# Shaping a minibinder against a lytic transglycosylase domain protein

We begin with a 75-residue minibinder in which a loop joins helix 1 to helix 2. As it stands, it finds no convincing place to sit on its target, a lytic transglycosylase domain-containing protein from Pararhodobacter zhoushanensis. Every structure and outcome here comes from a structural model and, however plausible, has not been checked by experiment.

Target sequence: MKTTLALLVVLALAACGGGRPDDIDVPSRLFPGETPQMRVLIVRASRDLEIPEALLHRVIQRESDYRADARNGPYYGLMQILPQTARTMGFRGEPRELLDPEVNLRYAGRYLRGAWLVSDGDMDEAVMHYARGYYYDARDRCLLVETGLATRETNRRCR

Starting design: QDEELDKLAEEYAKLDLDPDDPDDQKLLQKMQKARFARWFADNKGGGKREYRRVLRQAAALFKAFKRRKRRKKRR

This is the structural model for those sequences.
């Protein structure tokens, strides 16, 4: 009885050339609460920011569970960014605009990229740096300018 | 439920921080630490004293920030 439902999904996999119809289970690749439109934005953000897509998913799941309209006090949207943090990352709009998932991904995504840069390829550390802030970690690594946290390096070693 | 962090953070959202001013960066970092400490207390158990300590520090930095910015505004 369940084999007929599998046939409707297998047609998409036949274009990939790797699977046989009956051998392929094609589960939804969307997380609970995620839409196809949201996934497109997340994939684009991962490419534009040069960070792992999985990193974005982990932060989004922790911060909003894919609810773009989430508000927890002063924290806005998909990645629960503070408006001042977004302004540091170049945002110049009204805080409510951070409830737009594309806007949130752009500016909170820049902040997450900074957390990634100070984490030496460790995804767990990047998630923690995003959550706790990483100003001094960036300073100690000569990354204040590259992360957008300052306009010049203040650590003497970085000259 | 802790309305104190929410009230502080709503006022904080209106600030115009200078990324090159280390006192402004201290405030930003402390606000983020307070949010994390609240999450930790809510989800991992323990840590309520640490949360309240960090929250008090954030409130003190915020008050000092407002005094500093008012004194610098002349024209």
């Amino acid at each position: 009885m369940k084999t007929t439902l599998a046939l409707l999904v297998v047609l998409a996999l036949a274009a990939c050339g790797g699977g046989r119809p009956d051998d392929i289970d094609v589960p939804s690749r969307l997380f609970p609460g995620e839409t196809p439109q949201m996934r497109v934005l997340i994939v684009r953000a991962s490419r534009d920011l040069e960070i792992p897509e999985a990193l974005l998913h982990r932060v989004i799941q922790r911060e909003s569970d894919y609810r773009a309209d989430a508000r927890n006090g002063p924290y806005y949207g998909l990645m629960q960014i503070l408006p001042q943090t977004a302004r540091t990352m170049g945002f110049r709009g009204e805080p409510r605009e951070l409830l737009d998932p594309e806007v949130n991904l752009r500016y909170a995504g820049r902040y997450l990229r900074g957390a990634w840069l100070v984490s030496d390829g460790d995804m767990d550390e990047a998630v923690m740096h995003y959550a706790r802030g990483y100003y001094y970690d960036a300073r100690d690594r000569c990354l204040l300018v590259e992360t957008g946290l300052a306009t010049r390096e203040t650590n003497r070693r970085c000259r | 439920q802790d309305e104190e962090l929410d009230k502080l953070a709503e006022e904080y959202a209106k600030l115009d921080l200078d990324p090159d001013d280390p006192d402004d960066q201290k405030l930003l970092q402390k606000m983020q630490k307070a949010r994390f400490a609240r999450w930790f207390a809510d989800n991992k158990g323990g840590g309520k004293r640490e949360y309240r300590r960090v929250l008090r520090q954030a409130a003190a930095l915020f008050k000092a920030f407002k005094r500093r910015k008012r004194r610098k505004k002349r024209r």

Replacements are always made in the binder, and each design is built on the best so far, the current lead.

## L17->V and R35->E

We shorten a loop leucine and reverse a charge in helix 2. With the binder unplaced, neither has a known partner. Would this design bind less well than the starting one?

Yes, it is predicted to bind less well. It too lacks a reliable pose, so contacts cannot tell us why.

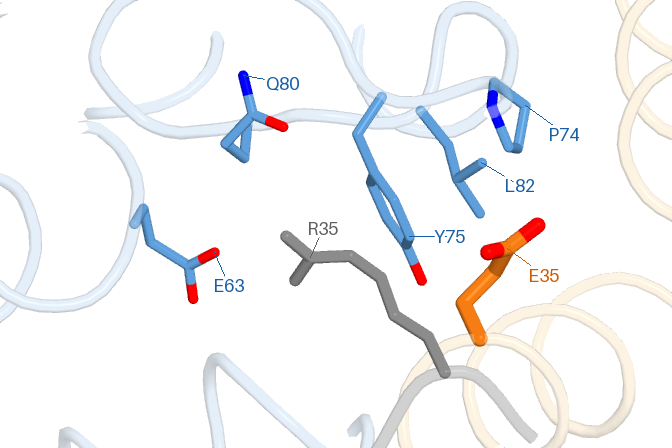
R35->E with target E63, P74, Y75, Q80 and L82; in the close-ups, the old side chain is gray, the new one orange and target residues blue. The close-ups each come from a single predicted structure, whose polar contacts are dashed; the text counts only contacts that most of the models share.

## E10->H and Q32->L

Helix 1 gives up an acid, and helix 2 trades an amide for a hydrocarbon side chain. Neither original has an established contact. What is the consequence for binding?

Predicted binding is reduced. The binder remains unplaced, and we cannot divide the blame between the replacements.

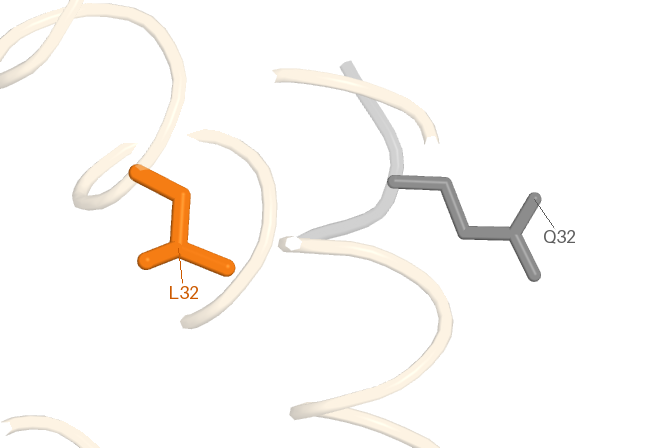
Q32->L, with the old binder laid onto the new pose and no target residue near enough to draw.

## Q25->K

A neutral glutamine in helix 2, with no known partner, becomes a positive lysine. Does this design retain, exceed or fall short of the starting one's binding?

It falls short in the model, again without a settled pose. Extra positive charge may be unhelpful on a binder already rich in it, but that is a guess.

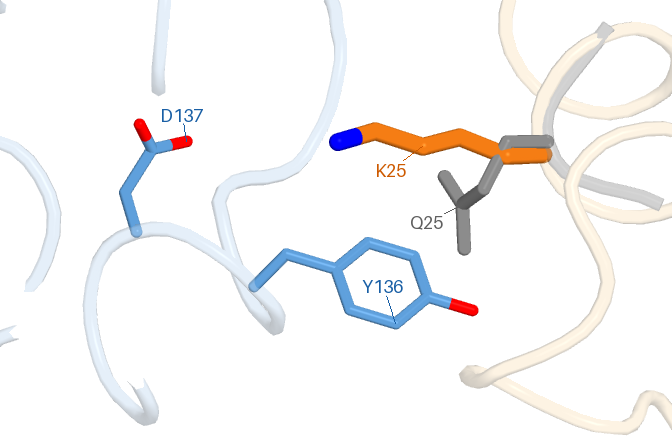
Q25->K near target Y136 and D137, with the old binder laid onto the new pose.

## Y12->R and D20->E

An aromatic ring in helix 1 gives way to arginine, and a loop acid grows by one carbon. Neither position has defined contacts. Does this make the binder less effective?

Yes, it is expected to be less effective. No trustworthy arrangement emerges to explain the loss.

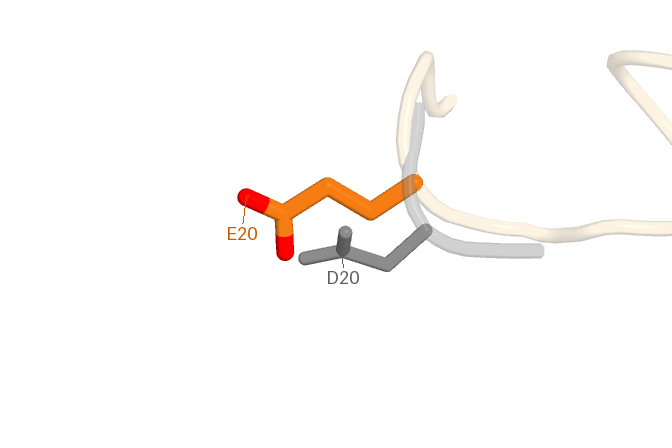
D20->E, with the old binder laid onto the new pose and no target residue within drawing range.

## A9->Y and K26->W

Large aromatic side chains replace an alanine in helix 1 and a lysine in helix 2, both without known partners. Does that hurt binding?

Yes, the prediction is that it hurts. Such rings can anchor an interface, but these leave the binder unplaced, so the starting design is still the current lead.

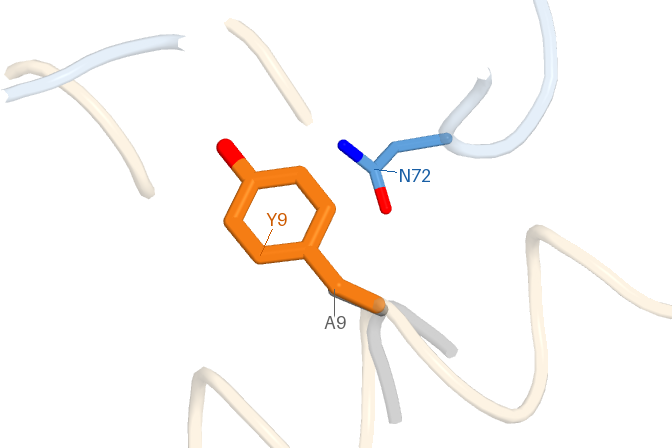
A9->Y near target N72, with the old binder laid onto the new pose.

## K26->E

The same helix 2 lysine, still without a defined contact, now becomes a negative glutamate. How would you describe the impact on binding?

Positive, by prediction, and this design becomes the current lead. A credible pose appears, with E26 resting against target Y136. Losing the lysine is probably not the whole story, since tryptophan here, alongside A9->Y, did not help. Negative charge may suit a target surface bearing several arginines, although E26 makes no salt bridge.

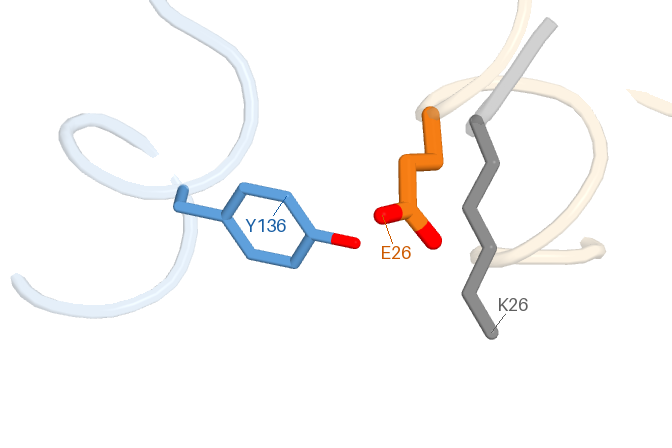
K26->E beside target Y136.

## Q32->N

In helix 2, Q32 hydrogen-bonds to the backbone of target Y130 and lies against target R132 and G133. Asparagine keeps the amide but is one carbon shorter. Would it bind less well than the current lead?

Yes, less well in the model, and the pose becomes uncertain again. A backbone partner has little freedom to move toward a shorter side chain, so reach probably matters here.

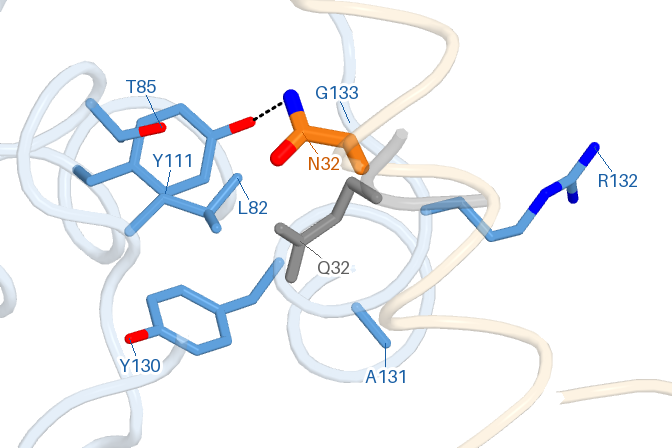
Q32->N among target L82, T85, Y111 and Y130 to G133.

## L15->Y and F36->V

The backbone of loop residue L15 hydrogen-bonds to target Q84, while F36 in helix 2 covers target M128, A131 and R132. We enlarge the first and shrink the second. What happens to binding?

Predicted binding is essentially unaltered, and we keep the current lead. Y15 only grazes target Q84, and V36 reaches just target A131. Binder Q29 also leaves target Y136, and Q32 loses its bond to target Y130. The contacts do not explain why these losses are tolerated.

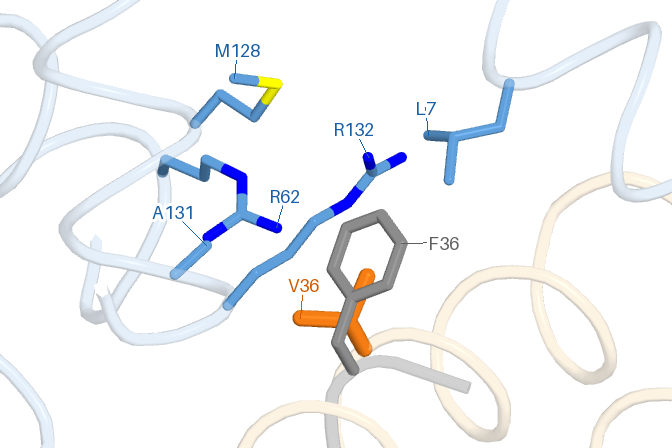
F36->V with target L7, R62, M128, A131 and R132.

## A9->V, L17->M and P19->V

A9 in helix 1 touches target P74. In the loop, L17 rests on target Q84, and P19 skims target L149 and A150. All stay nonpolar. Does the design retain, exceed or fall short of the current lead's binding?

It is predicted to retain it, so these replacements are not carried forward. V9 and M17 keep the same partners, while V19 settles against target T88, L149 and A150. Gains elsewhere include a salt bridge from binder D16 to target R87, but D20 and Q32 lose hydrogen bonds to the backbone of target R152 and Y130, respectively. Gains and losses may cancel.

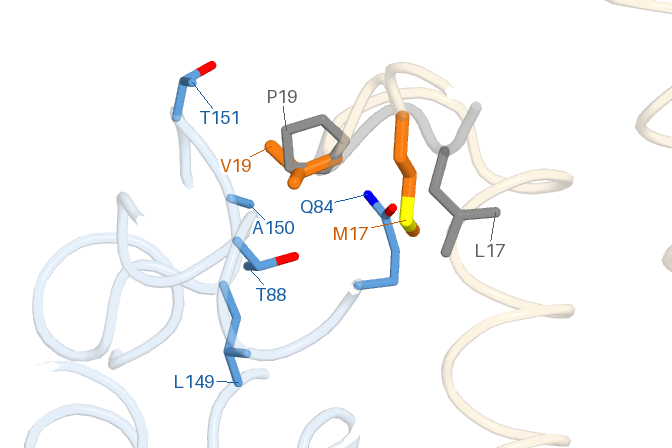
P19->V and L17->M with target Q84, T88, L149, A150 and T151.

## P22->E and Q25->H

Early in helix 2, P22 hardly reaches target Y135. Q25 lies against that tyrosine and hydrogen-bonds to the backbone of target L149. Do glutamate and histidine make the binder less effective?

No, it is predicted to be more effective, and this is now the current lead. E22 lies along target Y135 and Y136 and forms a salt bridge with target R139. H25 preserves the hydrogen bond and presses on both Y135 and L149 of the target. Charge pairing and a snugger fit are both plausible reasons, and we cannot credit either replacement alone.

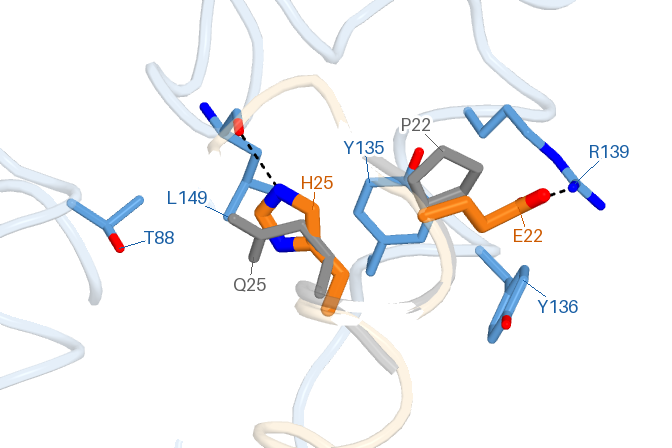
Q25->H and P22->E with target T88, Y135, Y136, R139 and L149.

## H25->F, E26->L and F36->Y

All of these sit in helix 2. H25 makes the contacts just described, E26 now only brushes target Y136, and F36 rests on target M128 and R132. Does this combination hurt binding?

Yes, the model says it hurts badly, and no dependable pose remains. Phenylalanine cannot supply histidine's side-chain hydrogen bond, leucine removes the charge that first brought a pose, and tyrosine adds a hydroxyl to accommodate. Any of these could contribute.

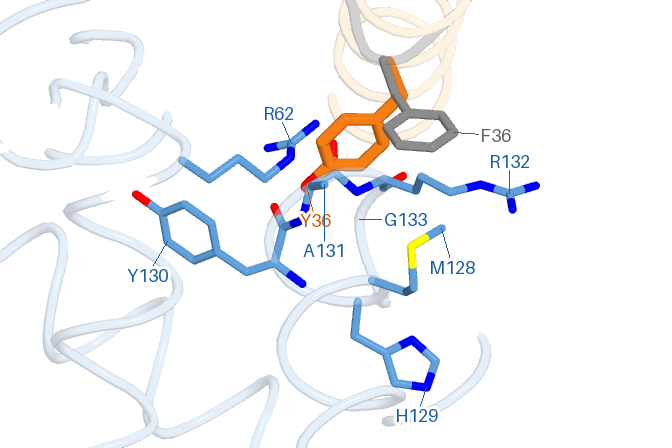
F36->Y with target R62 and M128 to G133, the variant laid onto the earlier design's pose.

## D20->N

Loop residue D20 sits against target T151, hydrogen-bonding to both its backbone and its side chain. Asparagine has nearly the same shape without the charge. How would you describe the impact?

Positive, the model suggests, and N20 joins the current lead. It keeps the hydrogen bonds and now leans on target R152. An amide can donate as well as accept hydrogen bonds, which may suit this spot. The contacts explain the gain only partly, especially as binder K33 now lies close to the like charge of target R132.

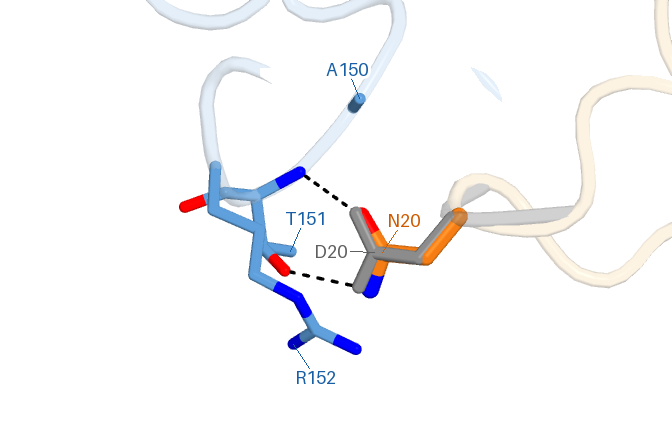
D20->N with target A150, T151 and R152.

## A13->D, P19->I and M31->L

A13 in helix 1 hydrogen-bonds through its backbone to target R87. Loop residue P19 skims target L149 and A150, and M31 in helix 2 grazes target Y75 and L82. Would this design bind less well than the current lead?

No, it is predicted to bind better, and all these replacements are carried forward. D13 keeps the bond to target R87 and adds a salt bridge with it, while touching target L82 and P83 and hydrogen-bonding to the backbone of target Q84. I19 fits against target L149, A150 and T151, and L31 scarcely meets target Y75. Binder A9 and E10 leave target P74, and N20 leaves target R152. The aspartate is an attractive explanation, but no design tests it alone.

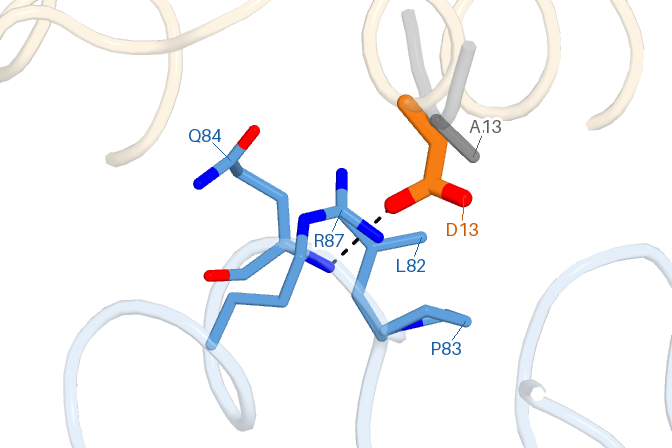
A13->D with target L82, P83, Q84 and R87.

## R35->Y

R35 in helix 2 forms a salt bridge with target E63 and lies against target Y75. Tyrosine offers a broad, uncharged ring. What is the consequence for binding?

Predicted binding is reduced. Y35 meets target P74 and Y75, but the salt bridge is gone, and binder D6 comes away from target G73 and P74. The new packing apparently cannot make up for the lost charge pair.

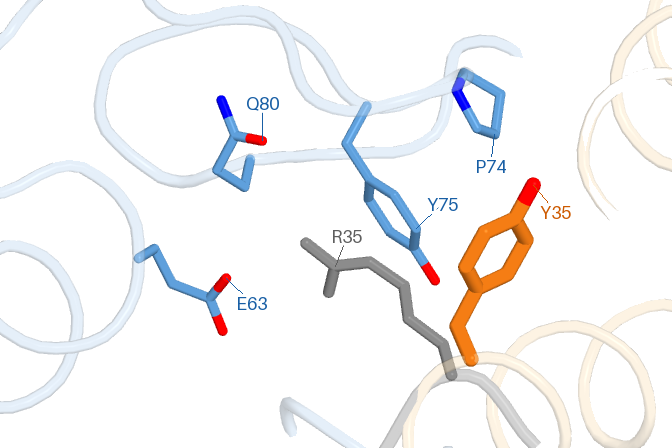
R35->Y with target E63, P74, Y75 and Q80.

## Q32->N and R35->Y

In the current lead, Q32 hydrogen-bonds to target Y111 and the backbone of target Y130, and rests on target R132. R35 again meets target E63 and Y75. Does replacing both retain, exceed or fall short of that lead's binding?

It falls far short in the prediction. Y35 behaves as before, while N32 stays on target R132 but trades its hydrogen bonds for one to target Y75. The drop is larger than with R35->Y alone, which suggests that shortening Q32 carries its own cost.

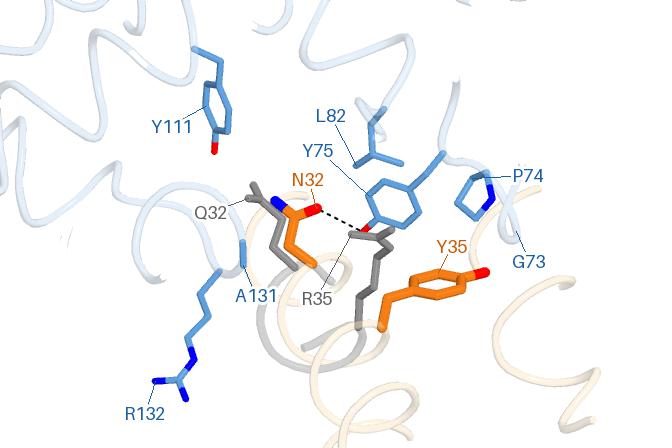
Q32->N and R35->Y with target G73, P74, Y75, L82, Y111, A131 and R132.

## Q29->Y

Q29 in helix 2 lies against target G133 and hydrogen-bonds to the backbone of target Y135. Does a bulky tyrosine make the binder less effective?

Yes, it is expected to be less effective. Y29 touches target G133 and Y136 but loses the hydrogen bond, and contacts shift along helix 1 and the loop. The slimmer amide probably fits this stretch of backbone better.

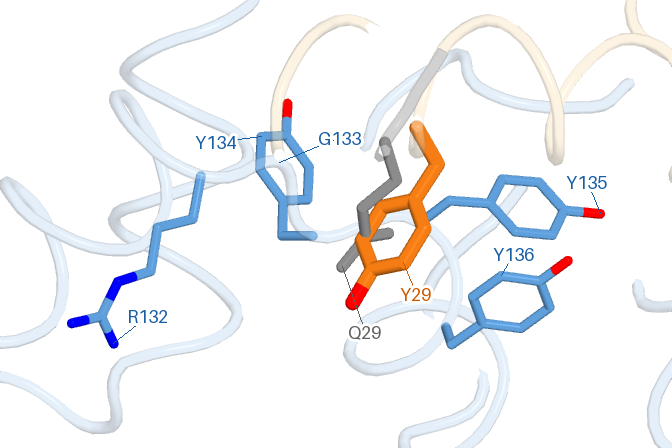
Q29->Y with target R132, G133, Y134, Y135 and Y136.

## D6->K and Q32->N

D6 in helix 1 rests on target G73 and P74, and Q32 bonds to target Y111 and Y130 while touching target R132. We reverse the first's charge and shorten the second. Does this hurt binding?

Yes, in the model it does. K6 keeps only target G73, and N32 touches target R132 without either hydrogen bond. This fits the earlier asparagine results, though the lysine's share is unknown.

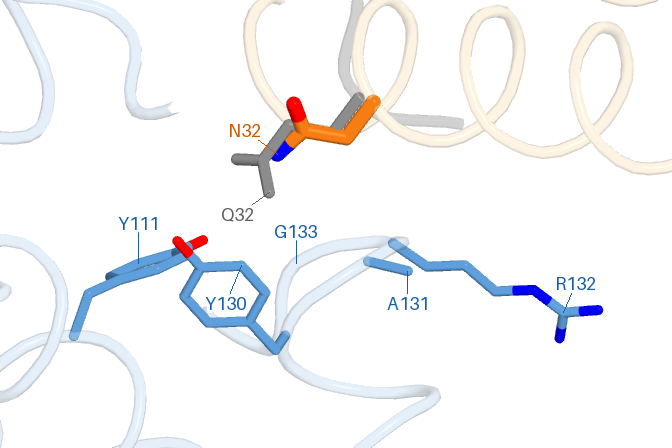
Q32->N with target Y111, Y130, A131, R132 and G133.

## What this target wants from a binder

The best design overall carries A13->D, P19->I, D20->N, P22->E, Q25->H, K26->E and M31->L. It has a well-defined modelled interface and is predicted to bind far better than the starting design.

Final design: QDEELDKLAEEYDKLDLDINDEDDHELLQKLQKARFARWFADNKGGGKREYRRVLRQAAALFKAFKRRKRRKKRR

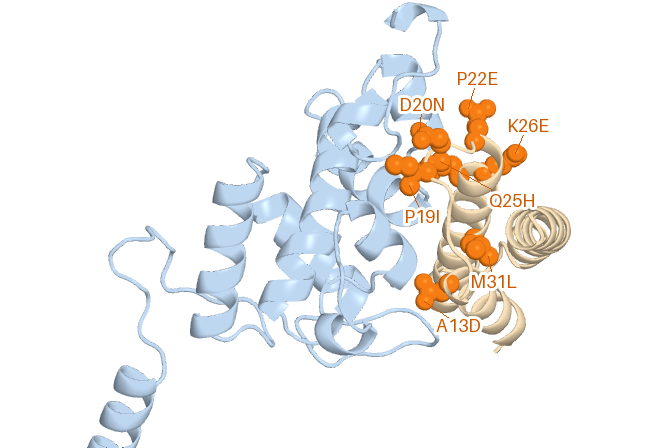
The whole final complex, with the target pale blue, the binder pale orange and side chains that differ from the start as orange spheres.

The predictions favor complementary charges: binder D13 facing target R87, E22 facing target R139, and R35 facing target E63. They also favor glutamate at binder position 26, although it makes little direct contact.

They favor polar side chains that reach the target's backbone: binder N20 to target T151, H25 to target L149, Q29 to target Y135, and Q32 to target Y130, with a further bond to target Y111. Glutamine's length at position 32 is the most repeatedly supported preference.

Packing completes the modelled interface, with binder I19 on target L149 to T151, Y12 on target L82 and Q84, and W39 on target R62. Binder F36 covers target M128, A131 and R132, though a design with valine there fared about as well.

The predictions argue against shortening binder Q32 and against trading the polar contacts of Q29 or R35 for a tyrosine ring. They also discourage making positions 25 and 26 nonpolar, though that was tried only alongside other replacements.